The target was a DUF6508 domain-containing protein from Oscillochloridaceae, and the sequence used may be just one domain of it. The site combined helical surface, a short strand and two loops. The binder was a 113-residue nanobody, numbered sequentially rather than by an antibody scheme. All structures and binding effects here were computed, not measured, so they could be mistaken.

Target sequence: MISSPNEISLSQLDALLAFLPIFERPGYSFGEWQTQPGVFPYWSASPETSAFIHALHREGFITPFDWGAWPEEARRYTEGGATALATADLTTLRKLMTSYVRADRFTTGTLASLFQSGQITAVLRRLRQIRDAMGAQDQEGQ

Starting nanobody: DVQLQASGGGSVQAGGSLRLSCVASQNLLSILMMGWYRQVPGSQRERVALIFRDDSYYAGSVEGRFTISRDNAKNSIYLQMNNLKPEDSAVYYCRALRLLWYWGQGTQVTVSS

Here is the predicted structure of the unmutated complex.
């Protein structure tokens, strides 16, 4: 089912946002590259990073959608970092994270680089802003 | 946001050598991984060689014959291909990982018997 931007509950968002304090710790290690002679490198996510990726699926944040021109949009948001994310809505963040997870299935290293760069943490910070705005509007809508 | 320009392909006889070059638009220190892939018509692209940090990695079919290297001052990596075989004939592609994976344009290598 392709979900609308408003189908995810505040509690589902809070489950994802619970990872933000962990990922914000100075020096937190998201995972380790595994290397040995004669073997191409691969990345092993930390337990908390793995749990976050699982939570994205469990909470329905990862969702099918029409790719169309989206690979170019994903590149724009990724290259623009926190500045580009400042105006992203919930649907955009879901498409972006879905693109990242899907790209990582085809080629190792995508999630490793996005976690290490701080891009995933920036997505979570923007998600928190959206979550807080949703909570305030629910209070107004009495 | 990484642009890659690959060059150096051509035709050689079996046993010959070629050197491929790939220039990146970004400082190589900002690139986590770079390398070479190749594609024979009708097949998927296959990984040939990678540089990750200070180490080089090779597909078994080219180990001992190919050497990947880099020149940080020129934002370039190279693939020295020695003792070429007809099986090495393919379009060769440069690839880099910064935040996402980026492909360069292909360069044709043709090895005749």
């Amino acid at each position: 089912m392709i979900s609308s931007p408003n189908e995810i509950s505040l509690s589902q968002l809070d489950a994802l946002l619970a990872f933000l304090p962990i990922f914000e710790r100075p020096g937190y290690s998201f995972g380790e590259w595994q290397t040995q002679p004669g073997v191409f490198p691969y990345w092993s996510a930390s337990p908390e990073t793995s749990a976050f990726i699982h939570a994205l699926h469990r909470e329905g944040f990862i969702t099918p959608f029409d790719w169309g021109a989206w690979p170019e949009e994903a590149r724009r948001y990724t290259e623009g970092g926190a500045t580009a994310l400042a105006t992203a809505d919930l649907t955009t963040l879901r498409k972006l994270m879905t693109s990242y997870v899907r790209a990582d299935r085809f080629t190792t290293g995508t999630l490793a680089s996005l976690f290490q760069s701080g891009q995933i943490t920036a997505v979570l910070r923007r998600l928190r802003q959206i979550r807080d705005a949703m909570g305030a509007q629910d209070q107004e809508g009495q | 946001d990484v642009q890659l320009q690959a060059s150096g392909g051509g035709s050689v006889q079996a046993g010959g050598s070629l050197r491929l070059s790939c220039v990146a638009s970004q400082n190589l220190l900002s690139i986590l991984m770079m390398g070479w892939y190749r594609q024979v018509p009708g097949s998927q692209r296959e990984r040939v060689a990678l540089i990750f940090r200070d180490d080089s990695y090779y597909a078994g079919s080219v180990e001992g014959r190919f050497t990947i290297s880099r020149d940080n001052a020129k934002n370039s990596i190279y693939l020295q291909m020695n003792n070429l075989k007809p099986e090495d004939s393919a379009v060769y592609y440069c690839r880099a990982l910064r935040l996402l994976w980026y492909w360069g344009q292909g360069t044709q290598v043709t090895v005749s018997s």

In the starting model, the binder's CDR1 and CDR2, with framework residue R47, covered an aromatic-rich target patch made of W33, T35, F40 and P41. CDR3 reached the target's T107 to G109 loop and its helical residues R75, T78, E79, Y100 and S113.

## Trial 1: Y102->H

Basically, Y102->H pushed predicted binding upward from the starting design. The tyrosine, in CDR3, had hydrogen-bonded to target E79, whereas the smaller histidine had no stable contact. Binder D1 gained a salt bridge to target R75, and binder Y57 let go of target T35. A better arrangement of the nearby charges may have helped, but the contacts didn't clearly explain the gain. H102 was carried forward.

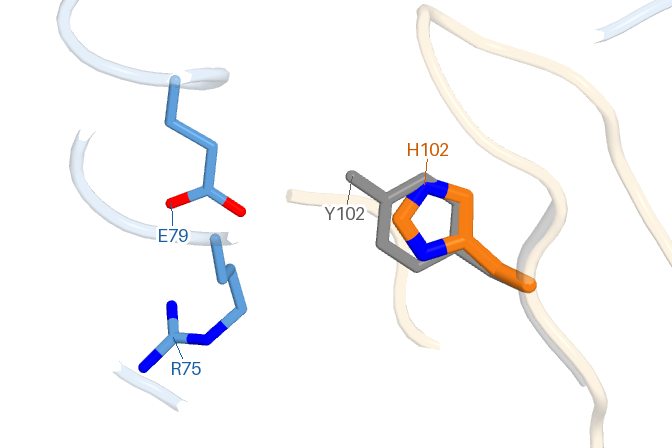
Y102->H near target R75 and E79, with the old side chain in gray, the new one in orange and the target's residues in blue. Each close-up shows one of several predicted models, with close polar atoms joined by dashes; the text goes by what most predictions agree on, which may be fewer bonds.

## Trial 2: L100->Q

With L100->Q in this binder, predicted binding went down sharply. The CDR3 leucine had rested against target T78, Y100 and L114, while glutamine only grazed the site. Binder Y57 regained target T35, which wasn't enough. An amide needs hydrogen-bond partners to pay for leaving water, so it was probably a poor match for this largely nonpolar spot. Leucine stayed.

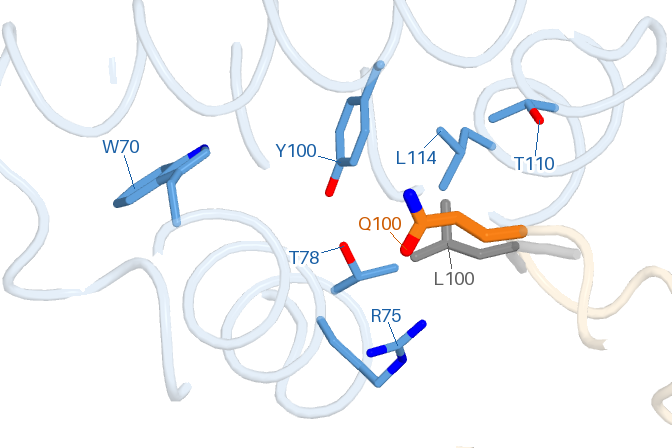
L100->Q among target W70, R75, T78, Y100, T110 and L114.

## Trial 3: A59->M + L99->Y

The predicted outcome of A59->M + L99->Y was a loss of binding. In CDR2, alanine had sat against target F40, and the longer methionine hardly reached that ring. In CDR3, tyrosine kept the leucine's contact with target T78 and its backbone hydrogen bond to S113, and added S117. Either larger side chain may have fitted less neatly, but their effects couldn't be separated. Neither was kept.

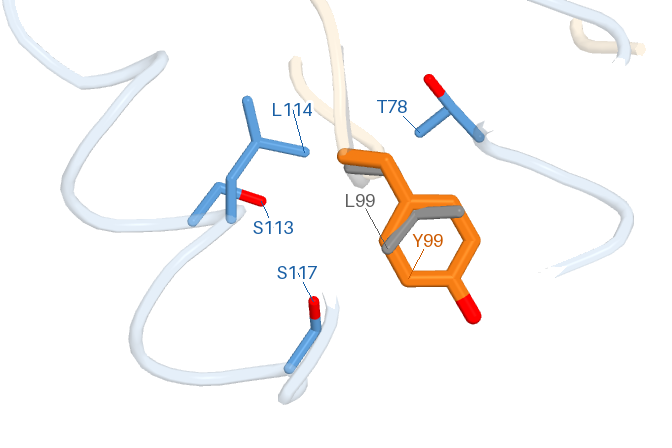
L99->Y beside target T78, S113, L114 and S117.

## Trial 4: W101->R

Modelled affinity after W101->R fell far below that of the best design so far. The CDR3 tryptophan had lain against target T107 and hydrogen-bonded to the backbone of T108. Arginine gave up both for a salt bridge with target E79. Binder L99 also lost its hold on target T78 and S113, and binder D1 lost its backbone hydrogen bond to E79. The ring seemed to anchor CDR3 in a way that a flexible, charged side chain couldn't, and W101 remained.

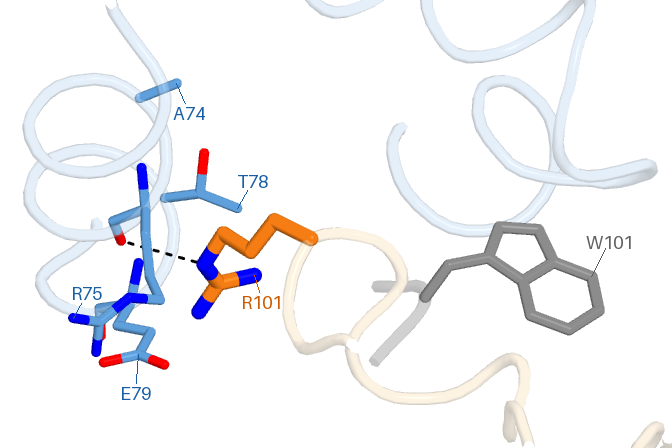
W101->R with target A74, R75, T78 and E79, the old binder overlaid on the new pose.

## Trial 5: L99->T + W101->Y

The predicted verdict on L99->T + W101->Y was strongly detrimental, and the binder changed pose. Threonine held neither of the leucine's contacts with target T78 and S113. Tyrosine left the T107 and T108 loop for target P71, A74, S99, Y100 and A103, while binder L100 came away from target L114. Shrinking two CDR3 side chains at once may have unseated the loop, though this trial couldn't apportion the blame. The pair was dropped.

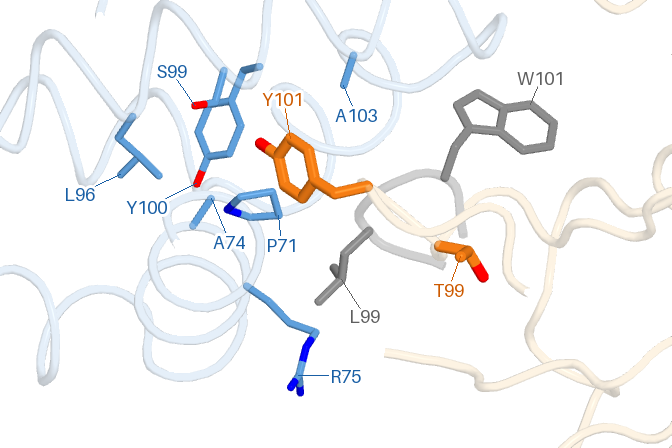
L99->T + W101->Y with target P71, A74, R75, L96, S99, Y100 and A103, the old binder overlaid on the new pose.

## Trial 6: L50->G + L99->R

For L50->G + L99->R, the direction of predicted binding was downward. Glycine removed the CDR2 side chain that had pressed on target F40, and binder A59 lost F40 too. Arginine preserved the leucine's contacts, reached target S117 and added a hydrogen bond to the backbone of T78. Binder Y57 picked up target V39, and W101 gained a backbone hydrogen bond to target R75. Uncovering F40 plausibly cost more than all this returned, but the arginine could also have contributed. Both were discarded.

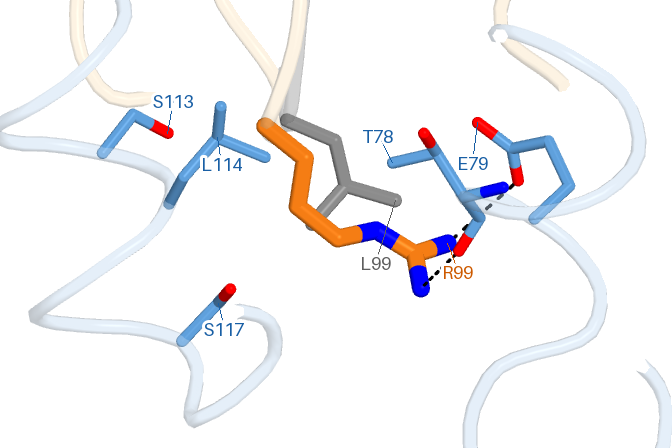
L99->R near target T78, E79, S113, L114 and S117.

## Trial 7: L50->W + Y58->F

L50->W + Y58->F moved predicted binding up. Leucine had touched only target F40, whereas tryptophan spanned F40, P41 and T108, linking the two target loops. A broad, flat ring is a natural partner for phenylalanine and proline. Its CDR2 neighbour at position 58 just skimmed F40 before and after. Binder L32 gained target S113, and A59 lost F40. The contacts pointed to the tryptophan, although it wasn't tested alone here. Both substitutions joined H102 in the best design so far.

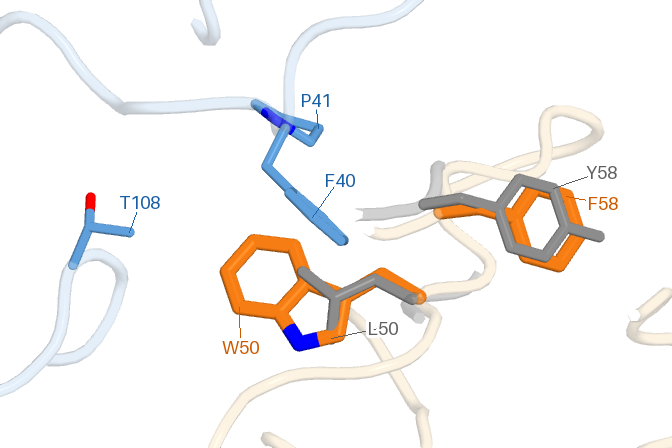
L50->W + Y58->F with target F40, P41 and T108.

## Trial 8: I31->F + D55->G + R95->S

Making I31->F + D55->G + R95->S raised predicted binding. Binder positions 31 in CDR1 and 55 in CDR2 had no lasting target contact in either form. In CDR3, serine gave up the arginine's hydrogen bond to target T107. Binder A59 returned to target F40, and D1 lost its contacts with target E79.

The contacts didn't account for the gain. Glycine might have eased a turn, or removing the arginine might have relieved crowding, but no substitution could be credited individually. All three were carried forward.

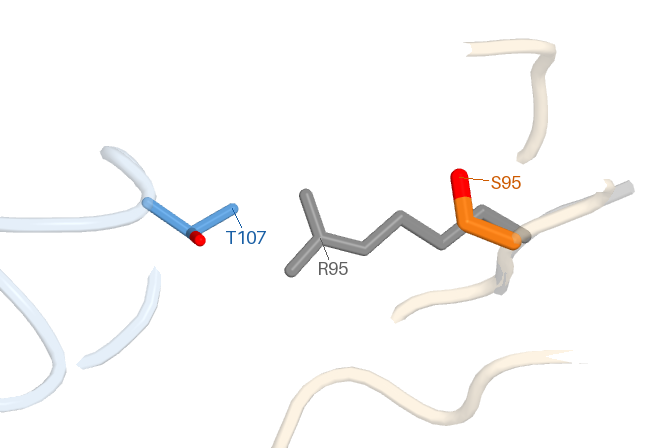
R95->S next to target T107.

## Trial 9: R53->K + Y57->L

The result of R53->K + Y57->L was a large predicted loss, with no reliable pose to inspect. Both positions were in CDR2. Arginine had only brushed target W33, while tyrosine had covered T35, F40 and P41. That made the missing aromatic ring the likelier cause, though the lysine couldn't be cleared. R53 and Y57 stayed.

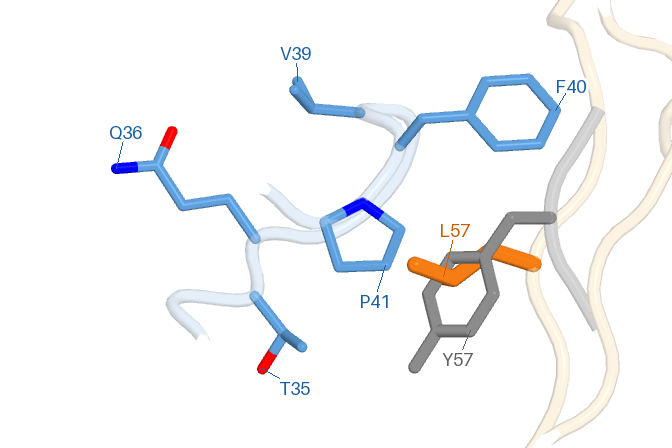
Y57->L with target T35, Q36, V39, F40 and P41.

## Trial 10: L99->T

Relative to the best design so far, computed affinity decreased with L99->T. By now the leucine reached target L114 as well as T78. Threonine kept T78 and the backbone hydrogen bond to S113 but missed L114, and binder L32 lost target S113. The backbone bond needed no particular side chain, so the difference probably lay in leucine's nonpolar shape fitting between T78 and L114. L99 was retained.

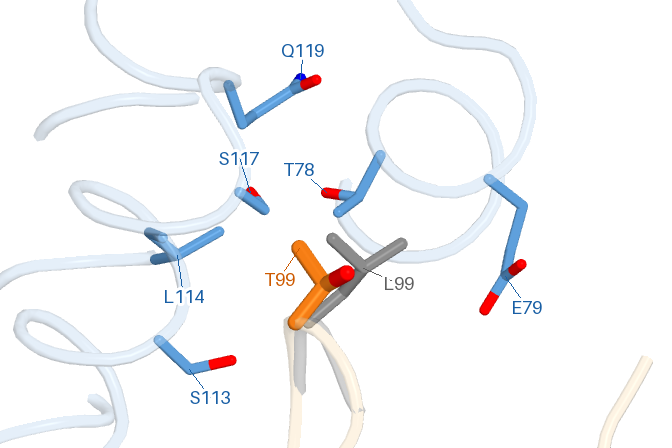
L99->T amid target T78, E79, S113, L114, S117 and Q119.

## Trial 11: F58->N

F58->N came out as highly detrimental in the prediction. The phenylalanine had made only glancing contact with target F40, and asparagine did little more with G38. The larger changes were around it: binder W50 lost target T108 and gained G38, Y57 lost T35 and F40, and M33 moved onto F40 and P41. This suggested that the ring at position 58 supported CDR2 and kept its neighbours aimed at the target. F58 stayed.

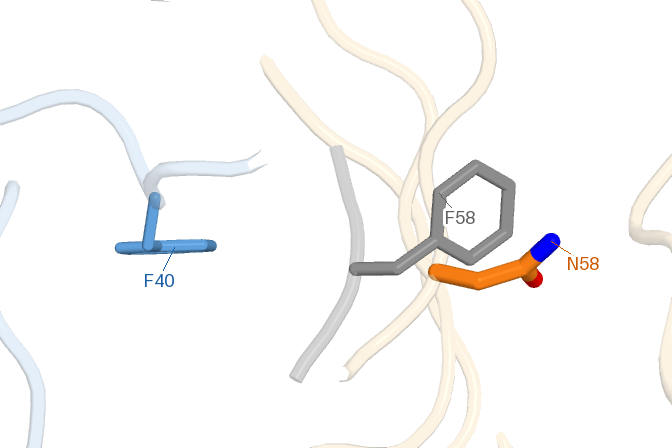
F58->N near target F40.

## Trial 12: A59->L + W101->Y

With A59->L + W101->Y, predicted binding showed no real movement. Leucine had less contact with target F40 than alanine did. Tyrosine lay against target T107 and T108 and kept the hydrogen bond to the T108 backbone, though the backbone bond to R75 went. Binder Q44 gained target F106, and W50 took over target W33 from binder M33.

Unlike in trial 5, which had a different background and also changed L99, tyrosine stayed on the target loop. Another aromatic could apparently do tryptophan's job, unless the two substitutions offset each other. The best design so far was unchanged.

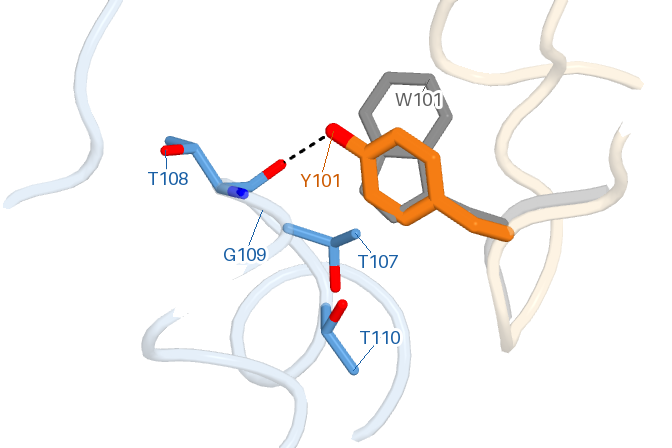
W101->Y along target T107, T108, G109 and T110.

## Trial 13: L32->F + L99->H + L100->D

L32->F + L99->H + L100->D drove predicted binding steeply downward. In CDR1, phenylalanine kept target W33 but lost S113. Histidine retained target T78 and the backbone bond to S113 but lost L114. Aspartate traded the leucine's packing against target R75, T78, Y100 and L114 for a salt bridge to R75. Neither CDR3 position now covered L114, a plausible source of the loss, although three simultaneous changes left that uncertain. None was kept.

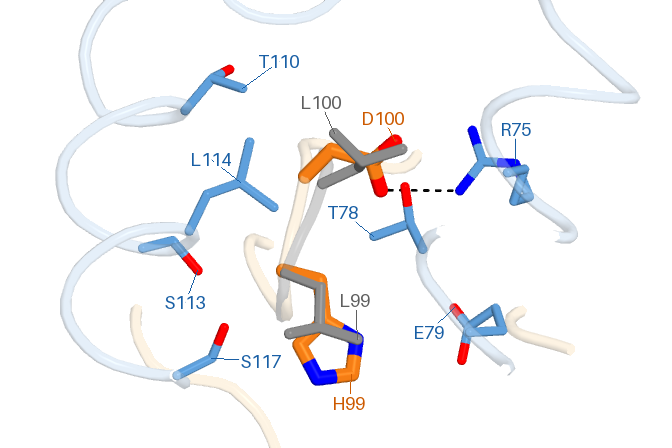
L99->H + L100->D with target R75, T78, E79, T110, S113, L114 and S117.

## Trial 14: L32->Y + R53->L + W101->Q

When the binder carried L32->Y + R53->L + W101->Q, predicted binding dropped a long way. Tyrosine kept the leucine's contacts and added hydrogen bonds to target W33 and Q116, and L53 sat more closely against W33 than arginine had. Glutamine still touched target T107 but lost the hydrogen bonds to T108 and R75. Binder F52 also lost target T35, and binder L100 lost target L114. As in trial 4, removing the aromatic at 101 may have loosened CDR3, but it wasn't isolated here. The set was dropped.

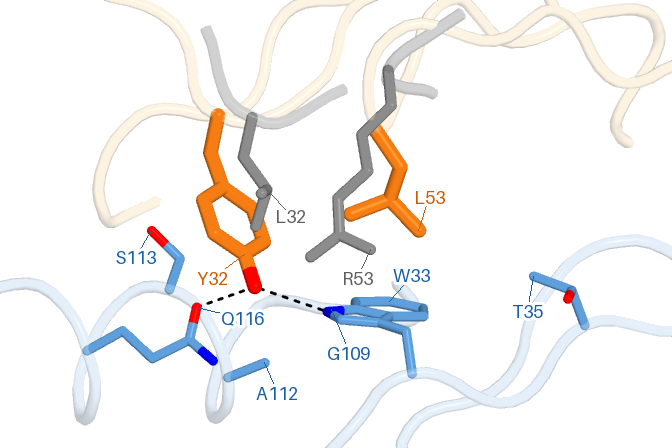
L32->Y + R53->L with target W33, T35, G109, A112, S113 and Q116.

## Trial 15: F58->Y

The computed outcome of F58->Y was essentially no change. Both rings only skimmed target F40. Alongside the asparagine result, this suggested that position 58 needed a ring and was indifferent to the hydroxyl. It also strengthened the case that W50 had supplied the gain in trial 7. F58 remained.

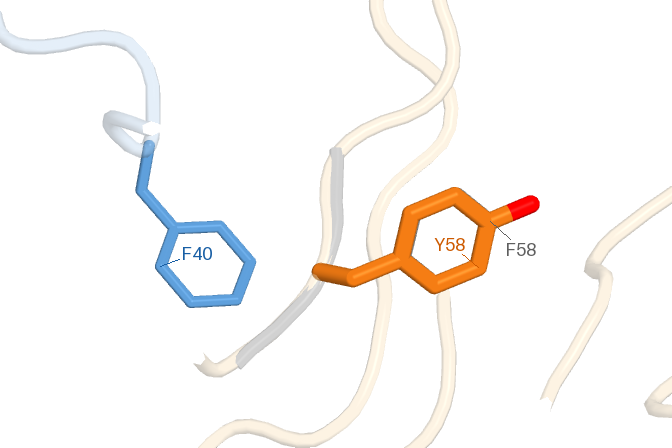
F58->Y beside target F40.

## Trial 16: L100->P

Predicted affinity following L100->P was much lower than for the best design so far. Proline maintained none of the leucine's contacts with target R75, T78, Y100 and L114. Binder L32 lost target S113, and L99 lost its backbone hydrogen bond to the same residue. Proline is nonpolar but short and restricts the backbone, so it probably both vacated the site and distorted CDR3. L100 stayed.

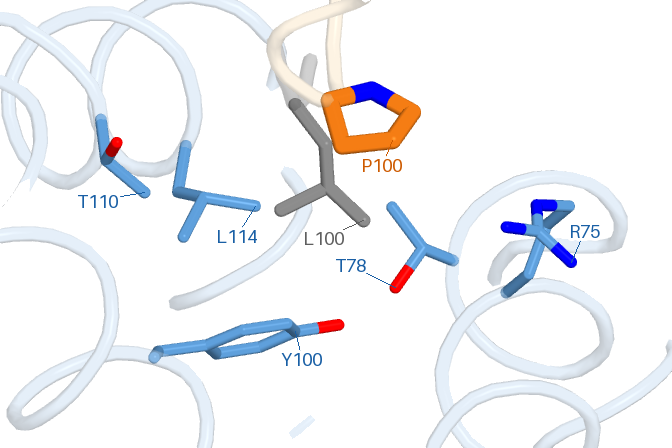
L100->P facing target R75, T78, Y100, T110 and L114.

## Trial 17: A59->L + L100->D

The prediction for A59->L + L100->D was unfavorable. Leucine again made little contact with target F40. Aspartate lay against target R75 and formed a salt bridge with it, but lost T78, Y100 and L114 and sat near the like-charged E79. Binder Y37 gained a hydrogen bond to target T107, H102 settled against R75, and L32 lost S113. Since A59->L had been part of a neutral pair, aspartate was the likelier cause, with the salt bridge apparently not repaying the lost packing. Neither was adopted.

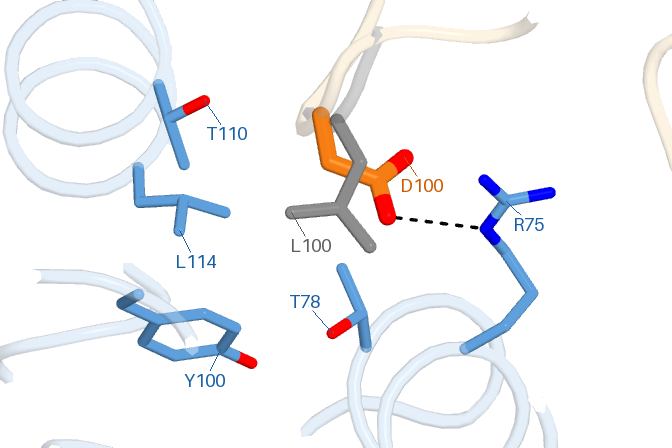
L100->D facing target R75, T78, Y100, T110 and L114.

## The overall best design

The best design came from trial 8 and carried I31->F + L50->W + D55->G + Y58->F + R95->S + Y102->H. It was predicted to bind far better than the start, with a confidently modelled interface. In that model, binder H102 hydrogen-bonded to target R75, and framework residue W103 rested on target T107.

Final nanobody: DVQLQASGGGSVQAGGSLRLSCVASQNLLSFLMMGWYRQVPGSQRERVAWIFRDGSYFAGSVEGRFTISRDNAKNSIYLQMNNLKPEDSAVYYCSALRLLWHWGQGTQVTVSS

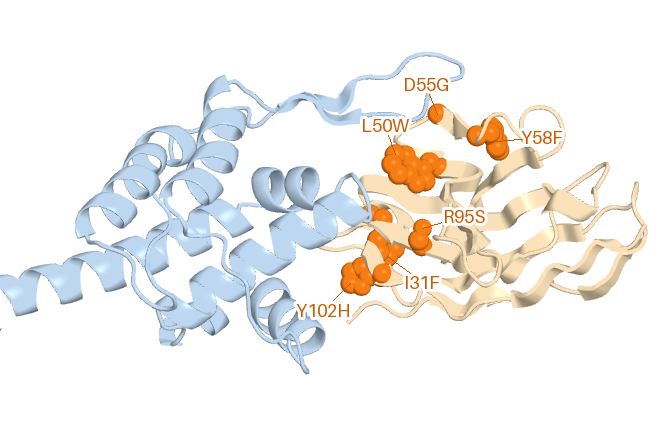
The whole final complex, with the target in pale blue, the binder in pale orange and the side chains that differ from the start as orange spheres.

## What the target wanted from a binder

The predictions favored broad aromatic cover over target W33, T35, F40 and P41, supplied by binder W50, F52 and Y57, with L32 and M33 against W33. Position 58 did best with phenylalanine or tyrosine, apparently as support, and nothing larger than alanine showed a benefit at 59.

On the helical side, they favored leucine at both binder positions 99 and 100, covering target T78, Y100 and L114, with the backbone of 99 bonded to S113. Position 101 preferred an aromatic able to lie on target T107 and hydrogen-bond to the T108 backbone, either tryptophan or, in one setting, tyrosine. Histidine was favored over tyrosine at 102.

The things to avoid were polar, charged or proline replacements for those CDR3 leucines, and loss of the ring at 58, 101 or probably 57. New salt bridges and hydrogen bonds didn't rescue predicted binding in any variant that gave up this core packing.